# Fitting a helical minibinder to a YbaY family lipoprotein

How can a helical protein grip a surface of strands and loops rich in valine and alanine? Small nonpolar side chains offer little area apiece, and the polar groups among them are costly to bury without partners. That is the problem this YbaY family lipoprotein from Pseudonocardiales poses for a 68-residue binder.

Target sequence: MRIEGEVHVIDVPGRPVSATAHIRLQDVSRADAVATTVAEVTLDDVRFPGHSPFDLPFLLEVDGARLDPRASYIVAVHVDMTGSGEVTVGDYVTVQSVPAPAPDSREPLHIPVRAVQ

Starting binder: QSYKKIVKEIIRYIEEQGIDNVSKEDFKEMIERIKRRSSRLYFIIELLYEALERGDYKLFLSILKALA

Backbone model:
Amino acid sequence: MRIEGEVHVIDVPGRPVSATAHIRLQDVSRADAVATTVAEVTLDDVRFPGHSPFDLPFLLEVDGARLDPRASYIVAVHVDMTGSGEVTVGDYVTVQSVPAPAPDSREPLHIPVRAVQ
Amino acid sequence: QSYKKIVKEIIRYIEEQGIDNVSKEDFKEMIERIKRRSSRLYFIIELLYEALERGDYKLFLSILKALA
């Protein structure tokens, strides 16, 4: 299964910066449990132009045999500005979770992210 | 989008009380109030709980402002 899309960076940083973008497919079927990351792509050295919104294309590949057709999946994005691996002030994150596409869908995802200020 | 009104109310409460005067139990209830208002906030809800577990209440407030 191929999940194609773009991360839409709405809040401009005001200066050129370099970051690491983490795009994760997460199983959110259990409301009482932490979401489980079942696939991830990491984009290193992402350059933000600093003065305009911009789109970051991504491709997330996952073995469809590893997916449960009755589970609920989302795509979550964390743009890590510090390299810490944890969400910190200054990073960008998905606010409203974006459902993963149907397995036979070729429609690209659009994932807005907002700055944690 | 009913969660945004709740988020704004929570931000105001924290700022009026002062972040040091809000209990951990109150922060947990704030997260649950937001969660009840939308089924599409899975990632943000986790980030809020993680900030709370780390004791990073400045980060907690910053995440709320991104949500508002």

All structures and outcomes here are computed predictions, untested by experiment. Each candidate is compared with the current lead, initially the starting binder. Residues belong to the binder unless marked as the target's.

## R40→S, E46→L, L47→F, A66→I

Do these four edits help or hurt?

Result: They are predicted to hurt badly. In the lead, E46 hydrogen-bonds to the backbone of target A35, and L47 rests against target V87 and V93. Leucine's side chain cannot replace that hydrogen bond, but without a reliable binding pose, no single edit can be blamed.

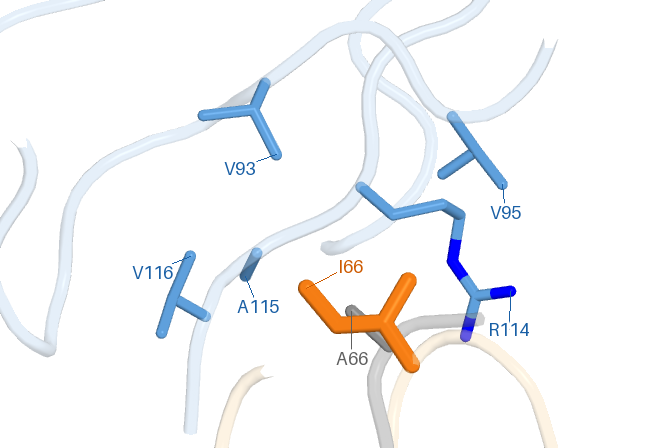
A66→I beside target V95, R114 and V116, with the old side chain gray, the new one orange and target residues blue. In every panel, a dashed line is a polar contact in that particular model; a bond that most other predictions lack is treated as absent in the text.

## Y3→D, R40→T, L47→F, L59→M

Does this set weaken the interaction?

Result: Yes, the predicted interaction weakens greatly, with no dependable pose. The lead's Y3 hydrogen-bonds to target Q96, and L59 lies against target T88. Aspartate may be too short to reach that glutamine, though any of the four could be responsible.

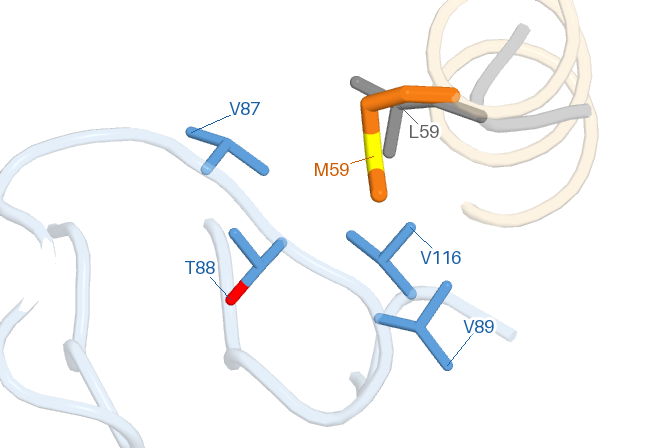
L59→M near target V87, T88 and V89.

## L41→F, A66→G

Can anyone tell me whether this pair improves affinity?

Result: No, predicted affinity drops sharply, and the binder's placement becomes uncertain. Loop residue L41 originally sits against target V95 and Q96, while A66 only grazes the target. Phenylalanine might crowd the loop, and flexible glycine might destabilize helix 4.

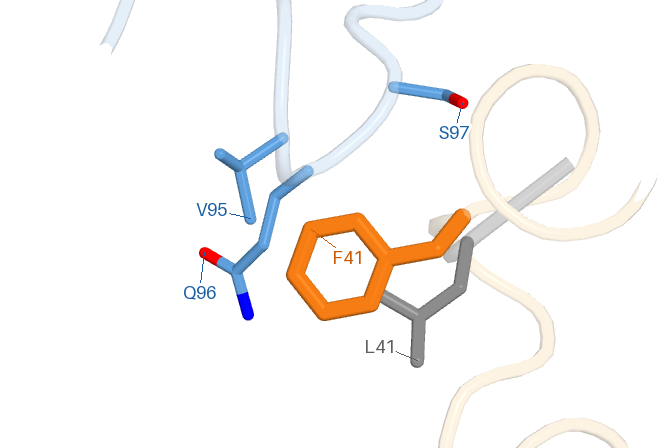
L41→F laid onto the lead's pose, beside target V95, Q96 and S97.

## K35→Y, Y42→N, L47→F, A66→Y

Would these edits tighten or loosen the grip?

Result: Loosen it greatly, by prediction, leaving no credible pose. In the lead, K35 bonds to the backbone of target A31, and Y42 covers target V28 and I74. L47→F has now appeared in three poor candidates, but never alone, so it remains only a suspect.

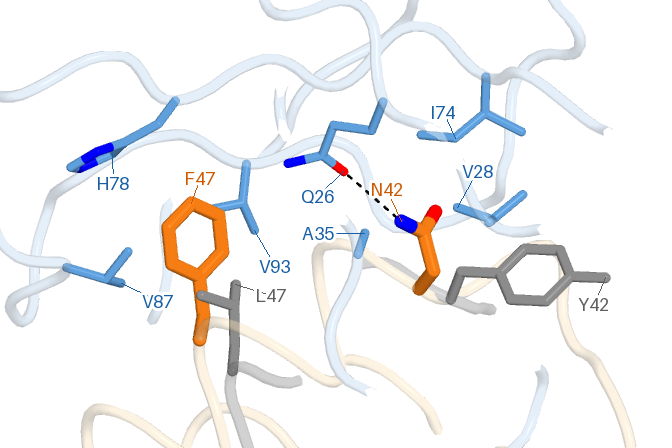
Y42→N and L47→F with target V28, I74, V87 and V93.

## F43→L, E46→S, L59→M

Suppose these three are introduced. What happens to binding?

Result: It is expected to weaken severely. The lead's F43, on helix 3, lies against target A76, V93 and T94. Losing that ring and shortening E46 could undermine the helix's hold, although the candidate's pose is too uncertain to tell.

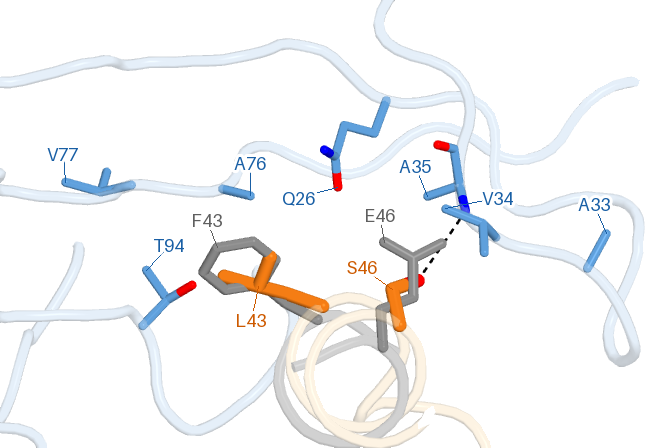
F43→L and E46→S with target A35, A76 and T94.

## S62→T

Does one extra methyl group help or hurt?

Result: It hurts greatly in the prediction, and no trustworthy pose remains. The lead's S62, on helix 4, hydrogen-bonds to the backbone of target Q117. Threonine keeps a hydroxyl but adds a branch, so the loss suggests little spare room here.

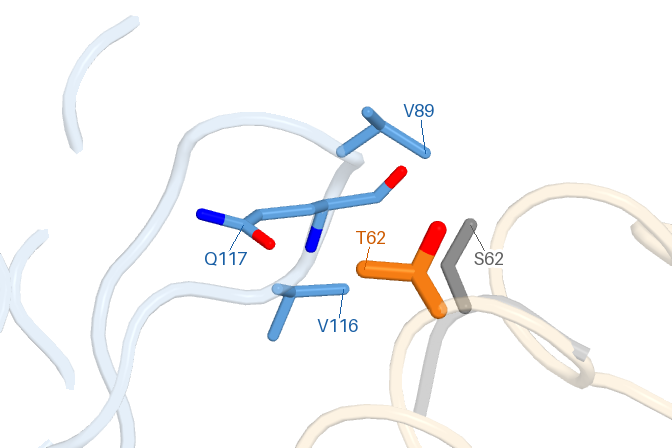
S62→T laid onto the lead's pose, near target V89, V116 and Q117.

## Y3→S, L41→R, R54→A, L59→V

Do these edits weaken the interaction?

Result: Yes, the modelled interaction is far weaker, with no settled pose. The lead's R54, on helix 3, forms a salt bridge with target E86 and bonds to the backbone of target V87. Alanine can do neither, though three other contact residues change alongside it.

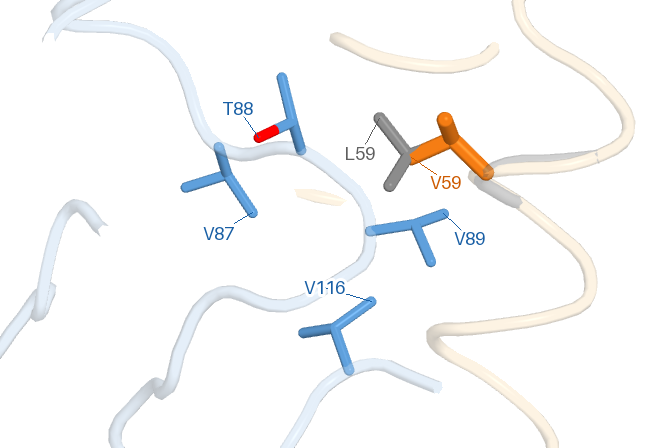
L59→V laid onto the lead's pose, near target V87, T88 and V89.

## Y42→F, R54→L, A66→P

Would someone kindly say whether this trio improves affinity?

Result: No, computed affinity falls steeply, and the binder cannot be placed reliably. Phenylalanine keeps the ring that meets target V28 and I74, but leucine cannot pair with target E86, and proline may distort helix 4. Their effects cannot be separated.

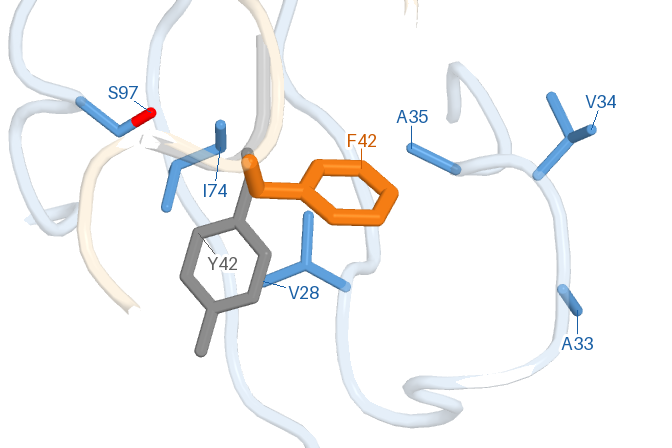
Y42→F laid onto the lead's pose, beside target V28, I74 and S97.

## R40→E, S62→A

Would this pair tighten or loosen the grip?

Result: Tighten it, by prediction, and this becomes the current lead. Loop residue 40 loses contact with target P99 but keeps its bonds to target S97, which use the binder's backbone and so can survive charge reversal. A62 trades serine's hydrogen bond for packing against target V116 and Q117, while L59 gains target V87 and V89. A smaller residue may let helix 4 settle closer, but neither edit is isolated.

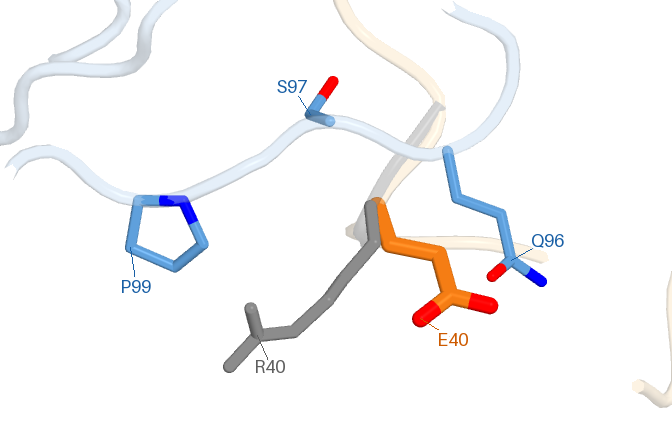
R40→E beside target Q96, S97 and P99.

## F43→Y

Suppose this ring gains a hydroxyl. What happens to binding?

Result: It is predicted to improve, and Y43 is carried forward. The ring still meets target A76, V93 and T94, and the residue's backbone now bonds to target S97. The hydroxyl has no evident partner, so the contacts explain the gain only partly.

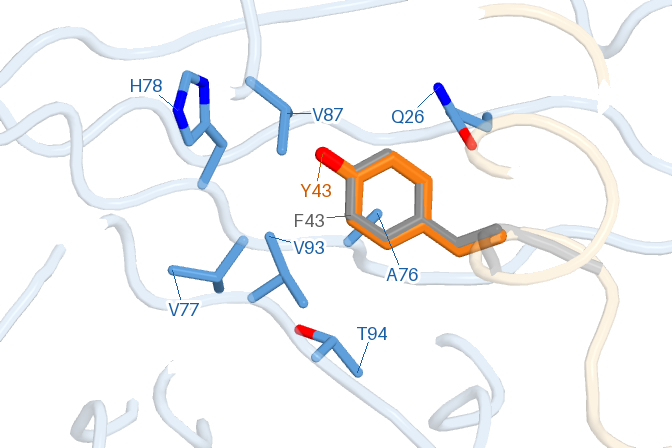
F43→Y among target Q26, A76, V93 and T94.

## Y43→N

Does a small amide here help or hurt?

Result: It is predicted to hurt, so the lead stands. N43 hydrogen-bonds to target S97 and the backbone of target T94, but loses packing against target A76 and V93. Polar bonds apparently do not repay the lost nonpolar coverage.

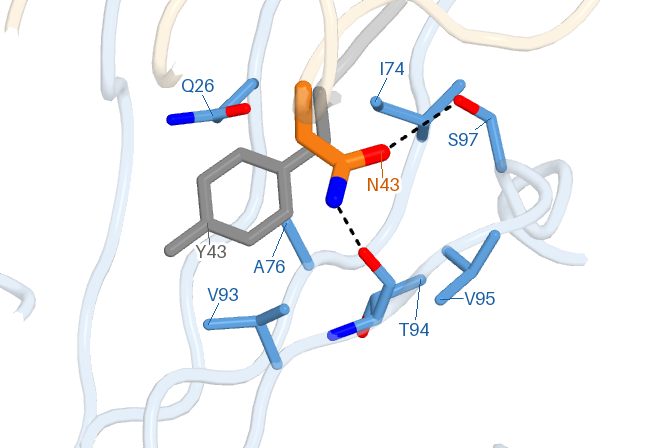
Y43→N with target A76, V93, T94 and S97.

## Q1→P, Y42→V, Y43→D

Does this combination weaken the interaction?

Result: Yes, the predicted interaction weakens greatly. Position 1 makes no steady contact either way. V42 keeps target V28 but loses target I74, and D43 merely skims the patch that tyrosine covers. Lost packing and a charge beside nonpolar surface are plausible causes.

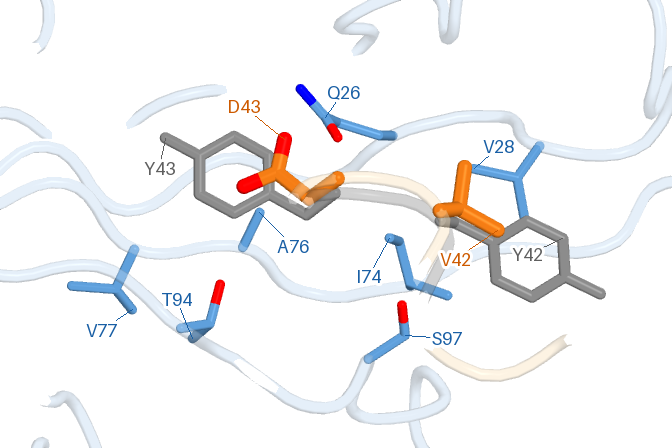
Y43→D and Y42→V with target V28, I74, A76 and T94.

## Y42→R, I63→L, A66→V

Could you tell me whether these edits improve affinity?

Result: Yes, predicted affinity improves, and all three join the lead. R42 gives up target I74, but stays against target V28 and hydrogen-bonds to the backbone of target V28, R30 and A33. Arginine's several donors suit a loop's carbonyls. On helix 4, glancing contacts become firm: L63 meets target V116, and V66 meets target V95 and R114. K35 loses its bond to target A31. The credit belongs to the set.

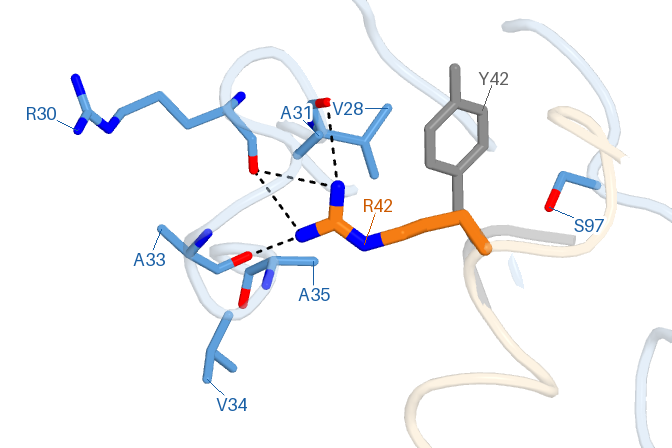
Y42→R beside target V28, R30 and A33.

## Q17→K, R37→K, A68→V

Would these three tighten or loosen the grip?

Result: Neither, according to the prediction, and the lead is retained. These positions, in helix 1, helix 2 and the tail, have no lasting target contact before or after, which probably explains the small effect.

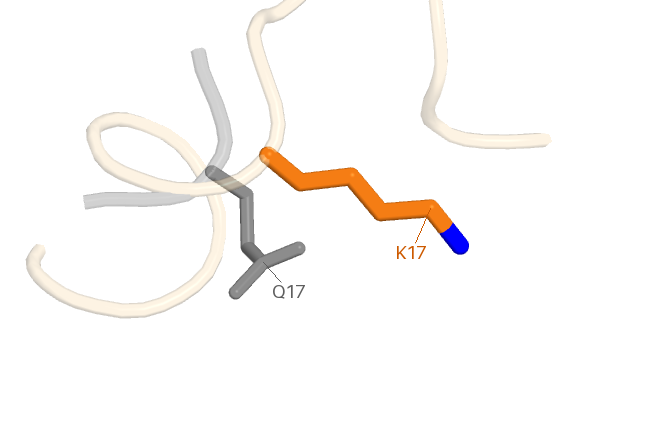
Q17→K, with no target residue close enough to be drawn.

## I6→L, K35→R, I44→A, L67→I

Suppose these four are introduced. How does binding respond?

Result: It is expected to improve, and this becomes the current lead. L6 makes no steady target contact, R35 only brushes target A31, and A44 and I67 graze target V95. The contacts do not explain the gain; a change in the binder's internal packing is one possibility.

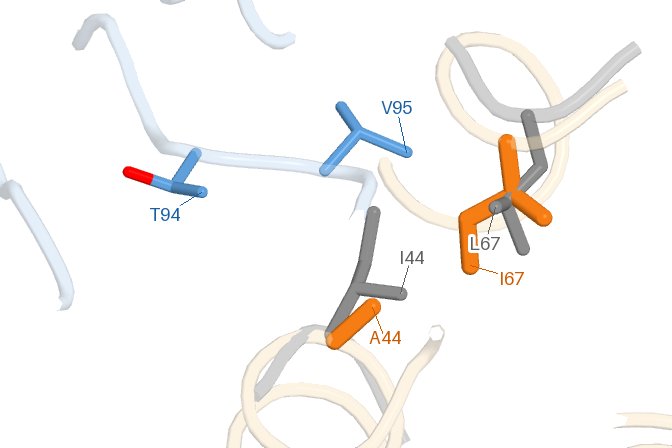
I44→A and L67→I near target T94 and V95.

## R35→F, R54→N, K58→I, A62→L

Does this set help or hurt?

Result: It is predicted to hurt severely, with no convincing pose. The lead's R35 and K58 are peripheral, but asparagine cannot reproduce R54's salt bridge to target E86, and leucine adds bulk where A62 meets target V116 and Q117. Crowding would agree with S62→T, though it is not isolated here.

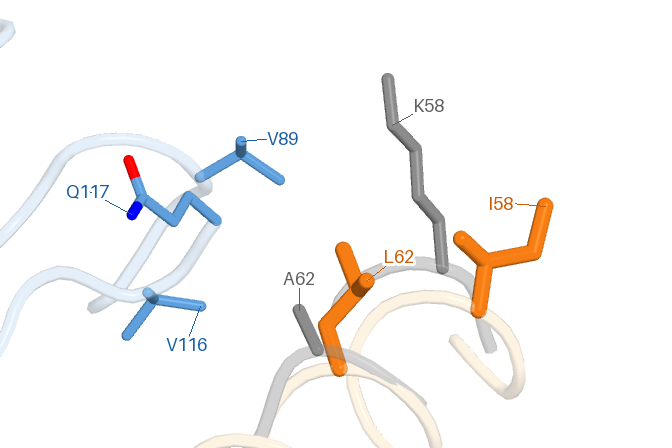
A62→L and K58→I near target V89, V116 and Q117.

## Y43→M, L63→F

Does this pair weaken the interaction?

Result: Yes, the computed interaction is much weaker, and neither edit is kept. M43 retains target A76 but exchanges target T94 for target I74. F63 adds contact with target V87, while L59 loses target V87 and V89, and A62 loses target V116. The larger residue may prop its neighbors away from the surface.

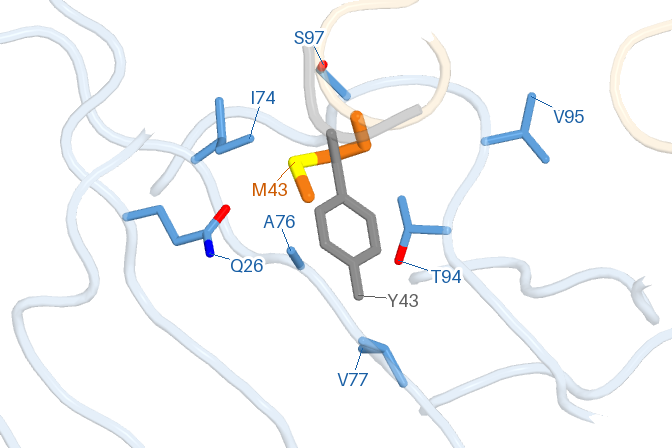
Y43→M among target I74, A76 and T94.

## What this target asks of a binder

The best design is the lead established by I6→L, K35→R, I44→A and L67→I, which also carries R40→E, Y42→R, F43→Y, S62→A, I63→L and A66→V. It fares far better than the start in prediction, with a confidently modelled interface.

Final binder: QSYKKLVKEIIRYIEEQGIDNVSKEDFKEMIERIRRRSSELRYAIELLYEALERGDYKLFLALLKVIA

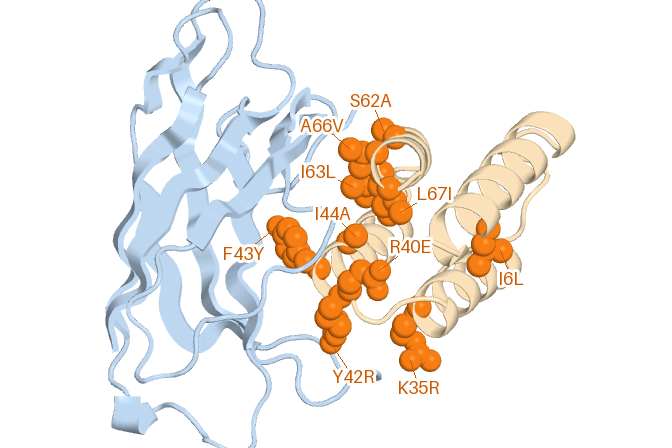
The whole final complex, with the target pale blue, the binder pale orange and side chains that differ from the start as orange spheres.

The predictions favor a nonpolar center: L41 against target V95 and Q96, an aromatic ring at 43, preferably tyrosine, against target A76 and T94, and L47 against target V87 and V93. Along helix 4, they favor a very small residue at 62 among moderate aliphatic ones, with L59 on target V87 through V89, L63 on target V116, and V66 on target V95 and R114.

Around this center, they favor polar anchors: Y3 bonding to target Q96, the backbone at 40 and 42 to target S97, R42 to the target's loop backbone, and R54 to target E86. They disfavor threonine at 62 and a small polar residue at 43. Less certainly, because those edits come in combinations, they argue against removing R54, adding bulk at 47, 62 or 63, and placing glycine or proline at 66.